Scientist: A lone tryptophan sits on a strand at this site, in the company of tyrosines, charged residues and a glycine-rich loop. The target is a PadR N-terminal domain-containing transcription regulator, and the design is an 84-residue minibinder.

Target: MNGKISSDLLRGHTDTIVLKILMDGDSYGYEIYKKIIEKSEGVYELKEATLYSSFRRLEKDGNIISYWGDETLGGRRKYYKITPLGEDVYNLNKHDWEFAKKIIDKLL

Starting design: GLSPEEREKEIEKLFDELRDIAMGEVSEAISESPEGDKLSDEEEEKILAKLFKIIKKYAEKLEFSPEEIQELRFMAMDQVEELQ

A model of the two together, with the target as the first chain:
């Protein structure tokens, strides 16, 4: 993968991506960050602050919850878990993306 | 290097220092904020920079790998998030 994706093109998708990862199991910030980088083959330039803003928004909206996990490096990891509401939001956002993609493909 | 016991003590010092600085800096910033209960992006960035500097100081002494350093940065972000 040799290109970069503009931040404008990526806008609004971080929450849905985080929700998708959490549908596969509870996870913590660093692990989620690594999964996004790995699955996007490094093309998705995710800033740490952008990711944590997503966690804050998703938790405030009731789409995820958090809890402290087991100790590592002498500290504890903050884990996130998707809620049933968060699953509904993911499904809606995925559907909206698929619809938008079809329409944009017709216009390009 | 450090013995296992010396290493454990230094790690405890790292997390004690991170917690103490985060608590003090977040409390100070919130007390000066018009909203009174959360940080601006600029305030959060400045606080995190201080915590990252502490992590770097200990990383050299404890010989943390780049991956361990990055995880510690995320743990510092977890602390700041919890305090606001």
């Amino acid at each position: 993968m040799n290109g970069k994706i503009s931040s404008d093109l990526l806008r609004g998708h971080t929450d849905t991506i985080v929700l998708k990862i959490l549908m596969d199991g509870d996870s913590y910030g660093y692990e989620i960050y690594k999964k996004i980088i790995e699955k996007s083959e490094g093309v998705y330039e995710l800033k740490e602050a952008t990711l944590y803003s997503s966690f804050r928004r998703l938790e405030k909206d009731g789409n995820i919850i958090s809890y402290w996990g087991d100790e590592t490096l002498g500290g504890r990891r903050k884990y996130y878990k998707i809620t049933p509401l968060g699953e509904d939001v993911y499904n809606l956002n995925k559907h909206d993306w698929e619809f938008a993609k079809k329409i944009i493909d017709k216009l390009l | 290097g450090l013995s296992p016991e010396e290493r454990e003590k230094e790690i405890e010092k790292l997390f004690d220092e991170l917690r103490d600085i985060a608590m003090g800096e977040v409390s100070e910033a919130i007390s000066e904020s018009p909203e009174g209960d959360k940080l601006s992006d600029e305030e959060e960035e400045k606080i995190l920079a201080k915590l990252f500097k502490i992590i770097k100081k200990y990383a050299e002494k404890l010989e943390f790998s780049p991956e361990e350093i990055q995880e510690l940065r995320f743990m510092a972000m977890d602390q700041v998030e919890e305090l606001q």

Colleague: The binder's third helix makes most of the contacts, with help from the first and second. All structures and outcomes here are computed predictions about the interface, not measurements.

Scientist: The first step changes Phe74 to Arg in the binder's third helix. The ring lies among target Gly29, Tyr30, Tyr33, Glu48 and Tyr52. Is predicted binding better, worse or the same?

Colleague: Far worse, so the starting design remains the running best. No reliable bound arrangement emerges. A flexible, charged side chain probably suits this tyrosine-lined pocket poorly.

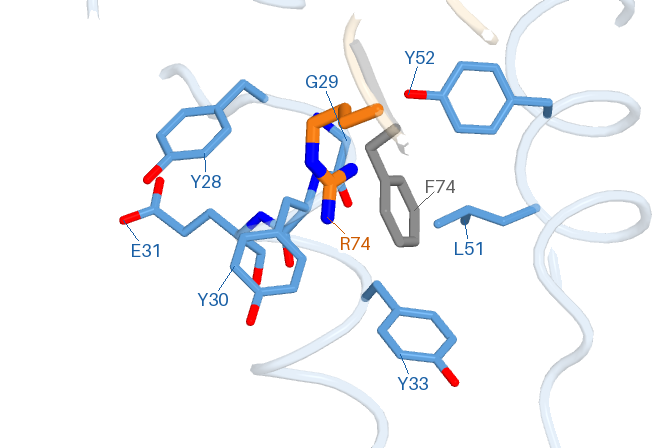
Phe74 to Arg, overlaid on the earlier pose, with the old side chain gray, the new one orange, and target residues including Tyr30, Tyr33 and Tyr52 blue. Dashes in these pictures mark polar contacts in a single prediction; some don't hold up in repeat predictions, and the text doesn't count them.

Scientist: Next, Phe74 to Arg comes with Asp20 to Phe, Met75 to Gln and Met77 to Arg. Asp20 has no lasting contact, Met75 touches target Thr72, Gly75 and Arg76, and Met77 meets target Glu48 and Tyr52. What is predicted for engagement?

Colleague: Probably much weaker engagement, and the binder cannot be placed with confidence. Arg at 74 is damaging by itself, so the other changes cannot be judged.

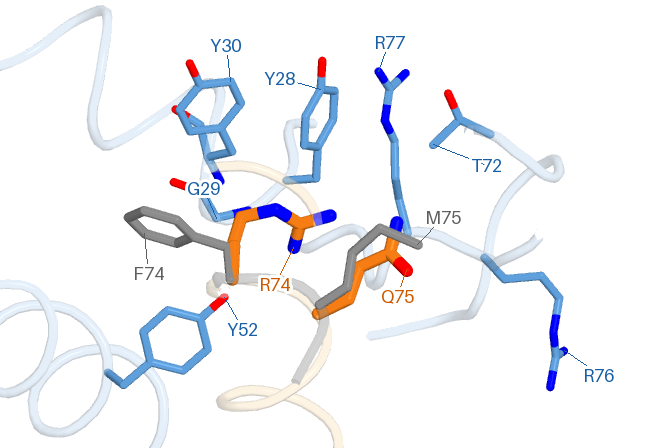
Phe74 to Arg and Met75 to Gln, overlaid on the earlier pose near target Tyr30, Tyr52 and Arg76.

Scientist: How do Phe15 to Tyr, Glu44 to Arg, Phe74 to Ile and Glu82 to Leu alter recognition? First-helix Phe15 rests on target Leu73, Gly74 and Gly75. Second-helix Glu44 pairs with target Arg56, Phe74 fills its pocket, and third-helix Glu82 meets target Trp68 and Lys78.

Colleague: Predicted recognition worsens greatly. The binder shifts, its positions 15, 74 and 82 lose steady contact, and Arg44 lies against the similarly charged target Arg56. Losing the ring at 74 is a plausible cause, though it is not isolated.

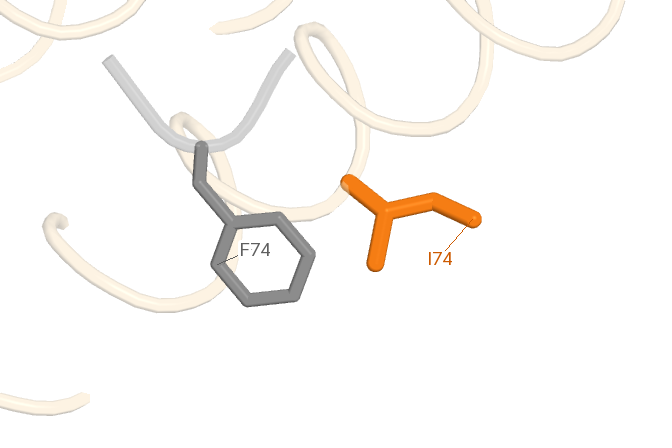
Phe74 to Ile, with the old binder overlaid on the new pose.

Scientist: Binder Arg73, in the third helix, forms a salt bridge with target Glu48. What does Arg73 to Ala do to predicted affinity?

Colleague: It falls. Ala hardly reaches Glu48, so the missing charge pair is the likely cause. Contacts with the target's glycine-rich loop also rearrange.

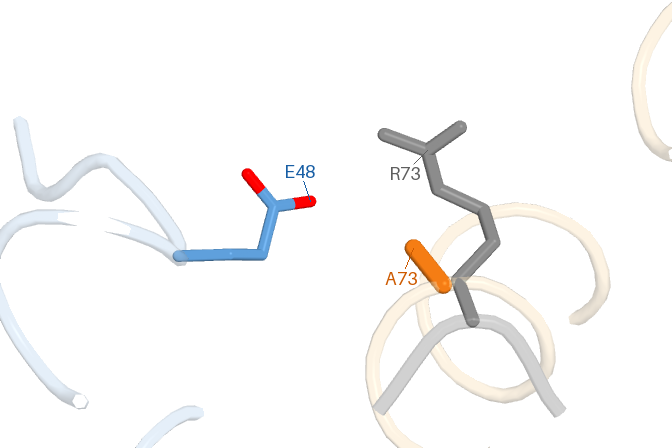
Arg73 to Ala beside target Glu48.

Scientist: Now take Ile11 to Pro, Glu71 to Arg, Leu72 to Ile and Glu81 to Lys. Ile11 grazes that loop, and Leu72 touches target Leu73. Glu71 rests on target Tyr30 and pairs with Arg77, while Glu81 pairs with target Arg56. Does the variant retain, exceed or fall short of the running best's predicted binding?

Colleague: It falls far short, with no dependable placement. Both charge reversals could repel target arginines, and proline could disrupt the first helix, but their effects cannot be separated.

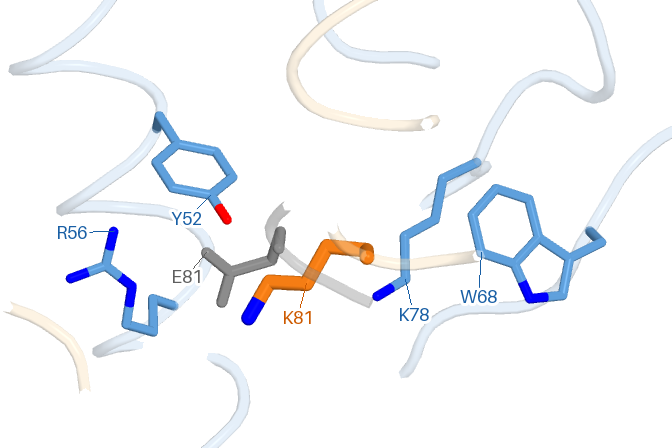
Glu81 to Lys with target Tyr52, Arg56, Trp68 and Lys78.

Scientist: Binder Glu82 leans on target Trp68 and forms a salt bridge with Lys78. Is Glu82 to Ser better, worse or the same?

Colleague: Better, by prediction, and it becomes the running best. Ser keeps the Trp68 contact without the salt bridge. A smaller residue may fit more easily beside the tryptophan, but the contacts do not really explain the gain.

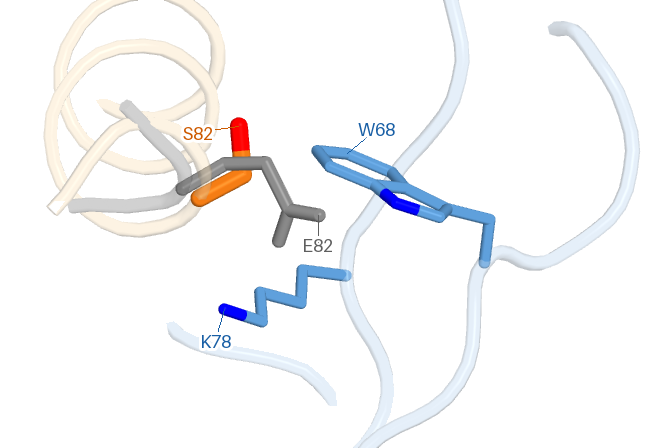
Glu82 to Ser beside target Trp68 and Lys78.

Scientist: Early in the third helix, binder Glu67 lies against target Tyr30, hydrogen-bonds to it and pairs with Lys34. What is the predicted consequence of Glu67 to Lys?

Colleague: Probably much weaker engagement. No trustworthy complex results, perhaps because attraction to target Lys34 turns into repulsion.

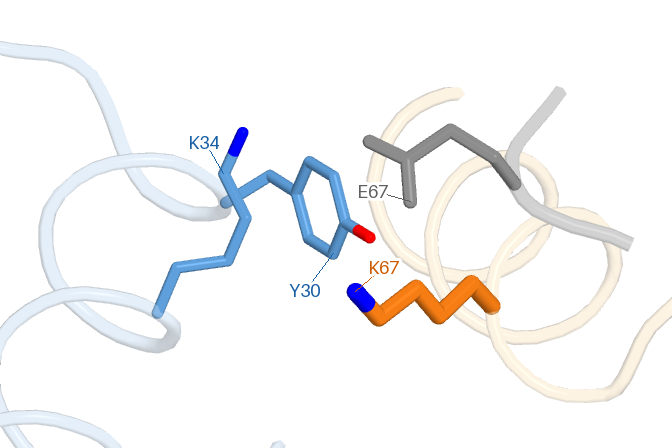
Glu67 to Lys beside target Tyr30 and Lys34.

Scientist: Consider Glu44 to Asp, Glu67 to Met, Glu71 to Asp and Gln84 to Phe. The glutamates pair with target Arg56, Lys34 and Arg77 respectively, and the terminal Gln84 just brushes Arg56. How does recognition respond?

Colleague: It worsens sharply in the prediction. Both aspartates keep their salt bridges, and Phe84 finds no stable partner. Met67 has only a backbone hydrogen bond with target Tyr30. Losing the acid at 67 may matter, although the other changes could contribute.

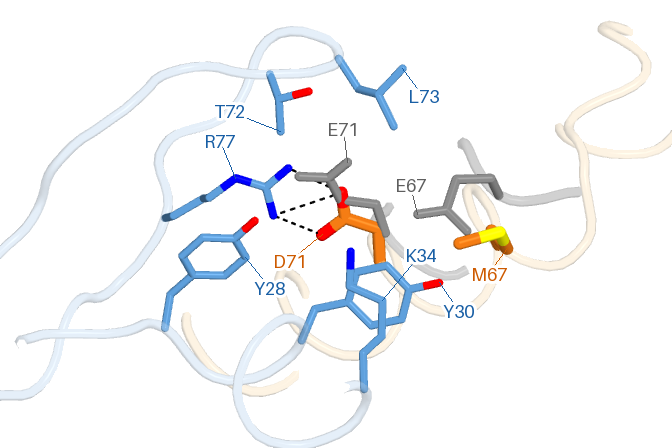
Glu71 to Asp and Glu67 to Met near target Tyr30, Lys34 and Arg77.

Scientist: Binder Glu81 lies against target Arg56 in a salt bridge, but also near the negative Glu59. How does predicted affinity move with Glu81 to Gly?

Colleague: It falls. Gly only skims target Tyr52, and elsewhere binder Glu67 loses its Lys34 pairing, though some new contacts form. The lost Arg56 bridge and glycine's tendency to loosen helices are both plausible reasons.

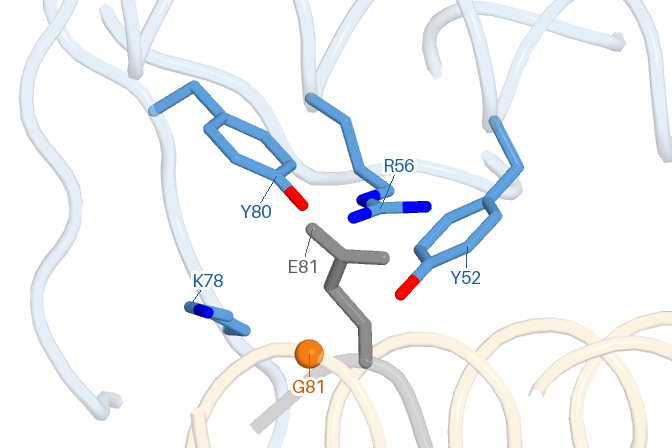
Glu81 to Gly with target Tyr52, Arg56 and Lys78.

Scientist: Binder Phe74 still sits among target Tyr30, Tyr33 and Tyr52. Does Phe74 to Ala retain, exceed or fall short of the running best's binding?

Colleague: It is predicted to fall far short, without a credible bound position. Ala adds no charge, so filling this pocket appears to matter in itself. That also fits the Arg and Ile variants, neither of which offers an aromatic ring.

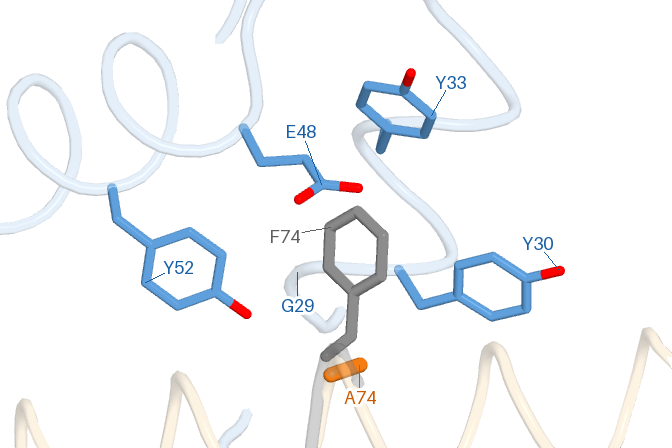
Phe74 to Ala, overlaid on the earlier pose among target Tyr30, Tyr33 and Tyr52.

Scientist: Is Glu67 to Phe, replacing the partner of target Tyr30 and Lys34, better, worse or the same?

Colleague: Predicted binding is far worse. Phe makes only a backbone hydrogen bond with Tyr30, and several contacts with the target loop disappear. Like Lys and Met, it lacks the carboxylate that seems to suit this spot.

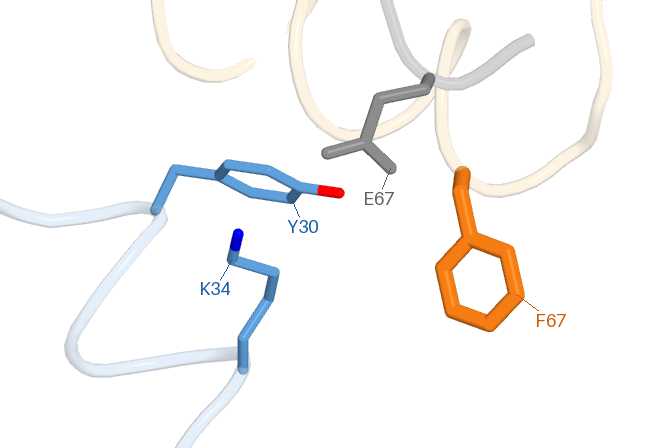
Glu67 to Phe beside target Tyr30 and Lys34.

Scientist: Binder Gln79, in the third helix, makes only glancing contact with target Trp68. What is predicted for engagement with Gln79 to Arg?

Colleague: Probably stronger engagement, and Arg79 joins Ser82 in the running best. It lies against Trp68 and hydrogen-bonds to the backbone of target Arg76. Its longer reach likely allows both contacts.

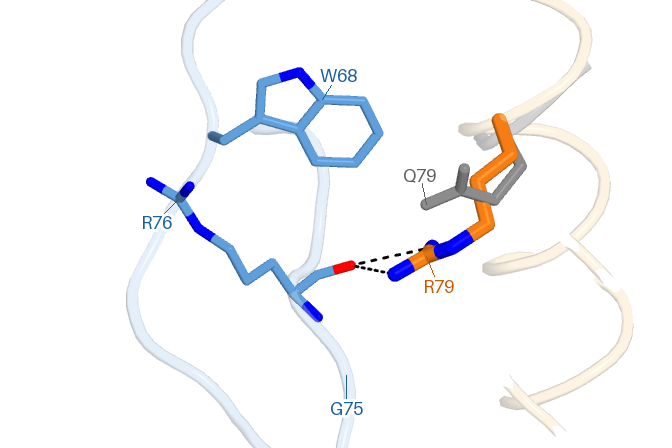
Gln79 to Arg with target Trp68, Gly75 and Arg76.

Scientist: Binder Phe15 covers target Leu73, Gly74 and Gly75. How does Phe15 to His alter recognition?

Colleague: Modelled recognition worsens. His touches Gly74 and hydrogen-bonds to the Leu73 backbone, while binder Arg79 loses its new contacts. The smaller, more polar ring may support the loop less well in this design.

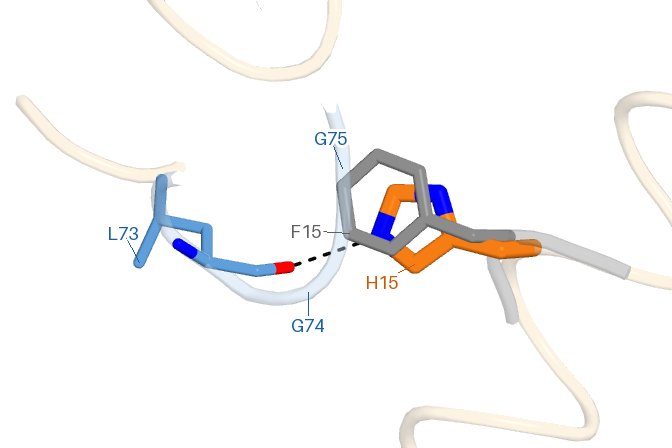
Phe15 to His beside target Leu73, Gly74 and Gly75.

Scientist: What happens to predicted affinity with Arg73 to Leu, at the binder's salt bridge to target Glu48?

Colleague: It falls steeply, and the binder's placement becomes uncertain. Together with Ala, this suggests that the charge pair matters, though the contacts do not show why Leu costs more.

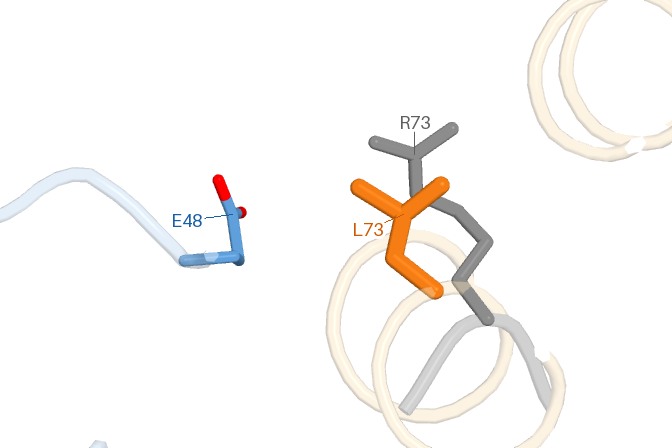
Arg73 to Leu beside target Glu48.

Scientist: The next step combines Phe15 to His, Ile21 to Val, Glu44 to Arg and Glu68 to Lys. Phe15 covers the target loop, Ile21 has no regular partner, Glu44 pairs with target Arg56, and Glu68 touches target Leu73. Does this retain, exceed or fall short of the running best?

Colleague: It exceeds it in predicted binding, and all four changes carry forward. His15 rests on target Leu73 and Gly74, Val21 and Lys68 make no lasting contact, and Arg44 lies against target Arg56 despite their like charges. Binder Gln70 gains target Tyr33 and Phe74 gains target Leu51, while Glu67 loses its Lys34 bridge, so that bridge is apparently dispensable here. No single change can take the credit. His15 alone is unfavorable, so the accompanying changes evidently matter.

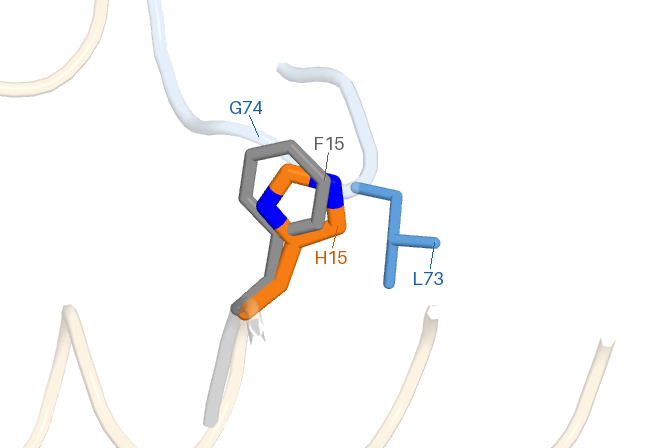
Phe15 to His beside target Leu73 and Gly74, with the old binder overlaid on the new pose.

Scientist: Binder Asp78, in the third helix, nestles against target Tyr52, Arg77 and Lys78, hydrogen-bonding to Tyr52 and the Lys78 backbone. Is Asp78 to Glu better, worse or the same?

Colleague: Far worse in the prediction. Glu loses those hydrogen bonds and merely brushes its neighbors, and binder Glu81 loses contact with target Trp68 and Lys78. The charge is unchanged, so the extra methylene probably spoils a close geometric fit.

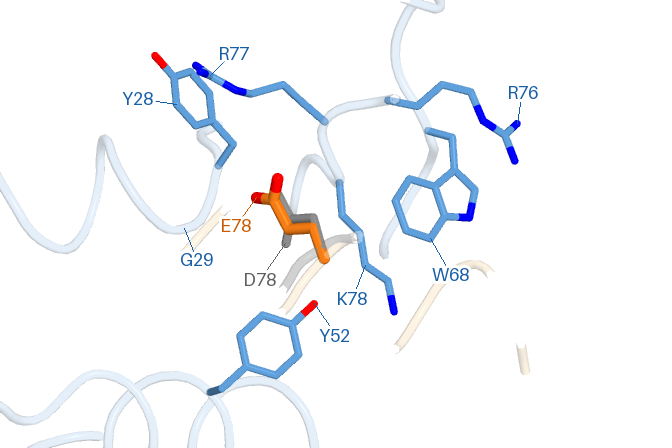
Asp78 to Glu with target Tyr52, Trp68, Arg77 and Lys78.

Scientist: Binder Asp41, in the second helix, scarcely reaches target Arg56. What is predicted for Asp41 to Glu?

Colleague: Probably no real change in engagement, so the running best keeps Asp. The longer Glu forms a salt bridge with Arg56, but the cost of shedding water and fixing a flexible side chain may offset it.

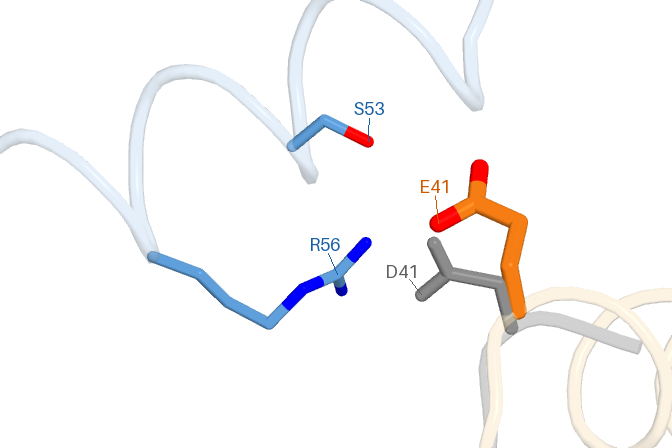
Asp41 to Glu beside target Ser53 and Arg56.

Scientist: Which design is best overall?

Colleague: The one carrying Phe15 to His, Ile21 to Val, Glu44 to Arg, Glu68 to Lys, Gln79 to Arg and Glu82 to Ser. Its predicted binding is far better than the starting design's, and its interface is modelled with confidence.

Final design: GLSPEEREKEIEKLHDELRDVAMGEVSEAISESPEGDKLSDEEREKILAKLFKIIKKYAEKLEFSPEKIQELRFMAMDRVESLQ

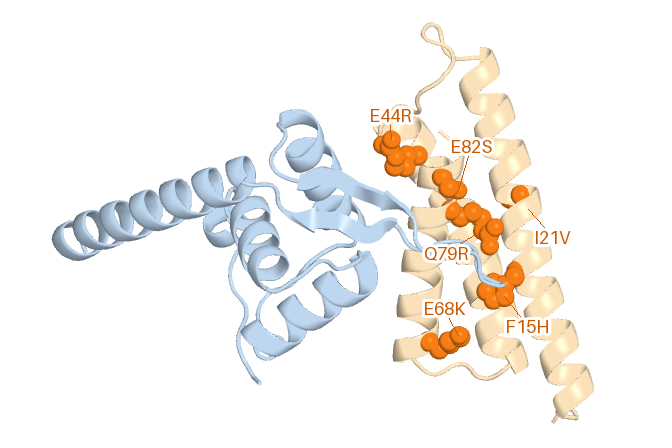
The final complex, with the target pale blue, the binder pale orange and side chains that differ from the start shown as orange spheres.

Scientist: What does this target want from a binder?

Colleague: The predictions favor an interface carried by the third helix. They favor aromatic Phe74 in the target's tyrosine pocket, short Asp78 bonding to target Tyr52 and the Lys78 backbone, positive Arg73 opposite target Glu48, and acidic Glu67 near target Tyr30. They also favor Glu81 facing target Arg56, long Arg79 reaching the target loop's backbone, and small Ser82 beside target Trp68. Binder positions 15 and 44 are best judged together with the changes around them.

They argue against removing the ring at 74, lengthening the acid at 78, replacing the charges at 67 and 73, or putting glycine at 81. Nor do they reward every salt bridge: dropping one at binder position 82 helps, and adding one at 41 makes little difference.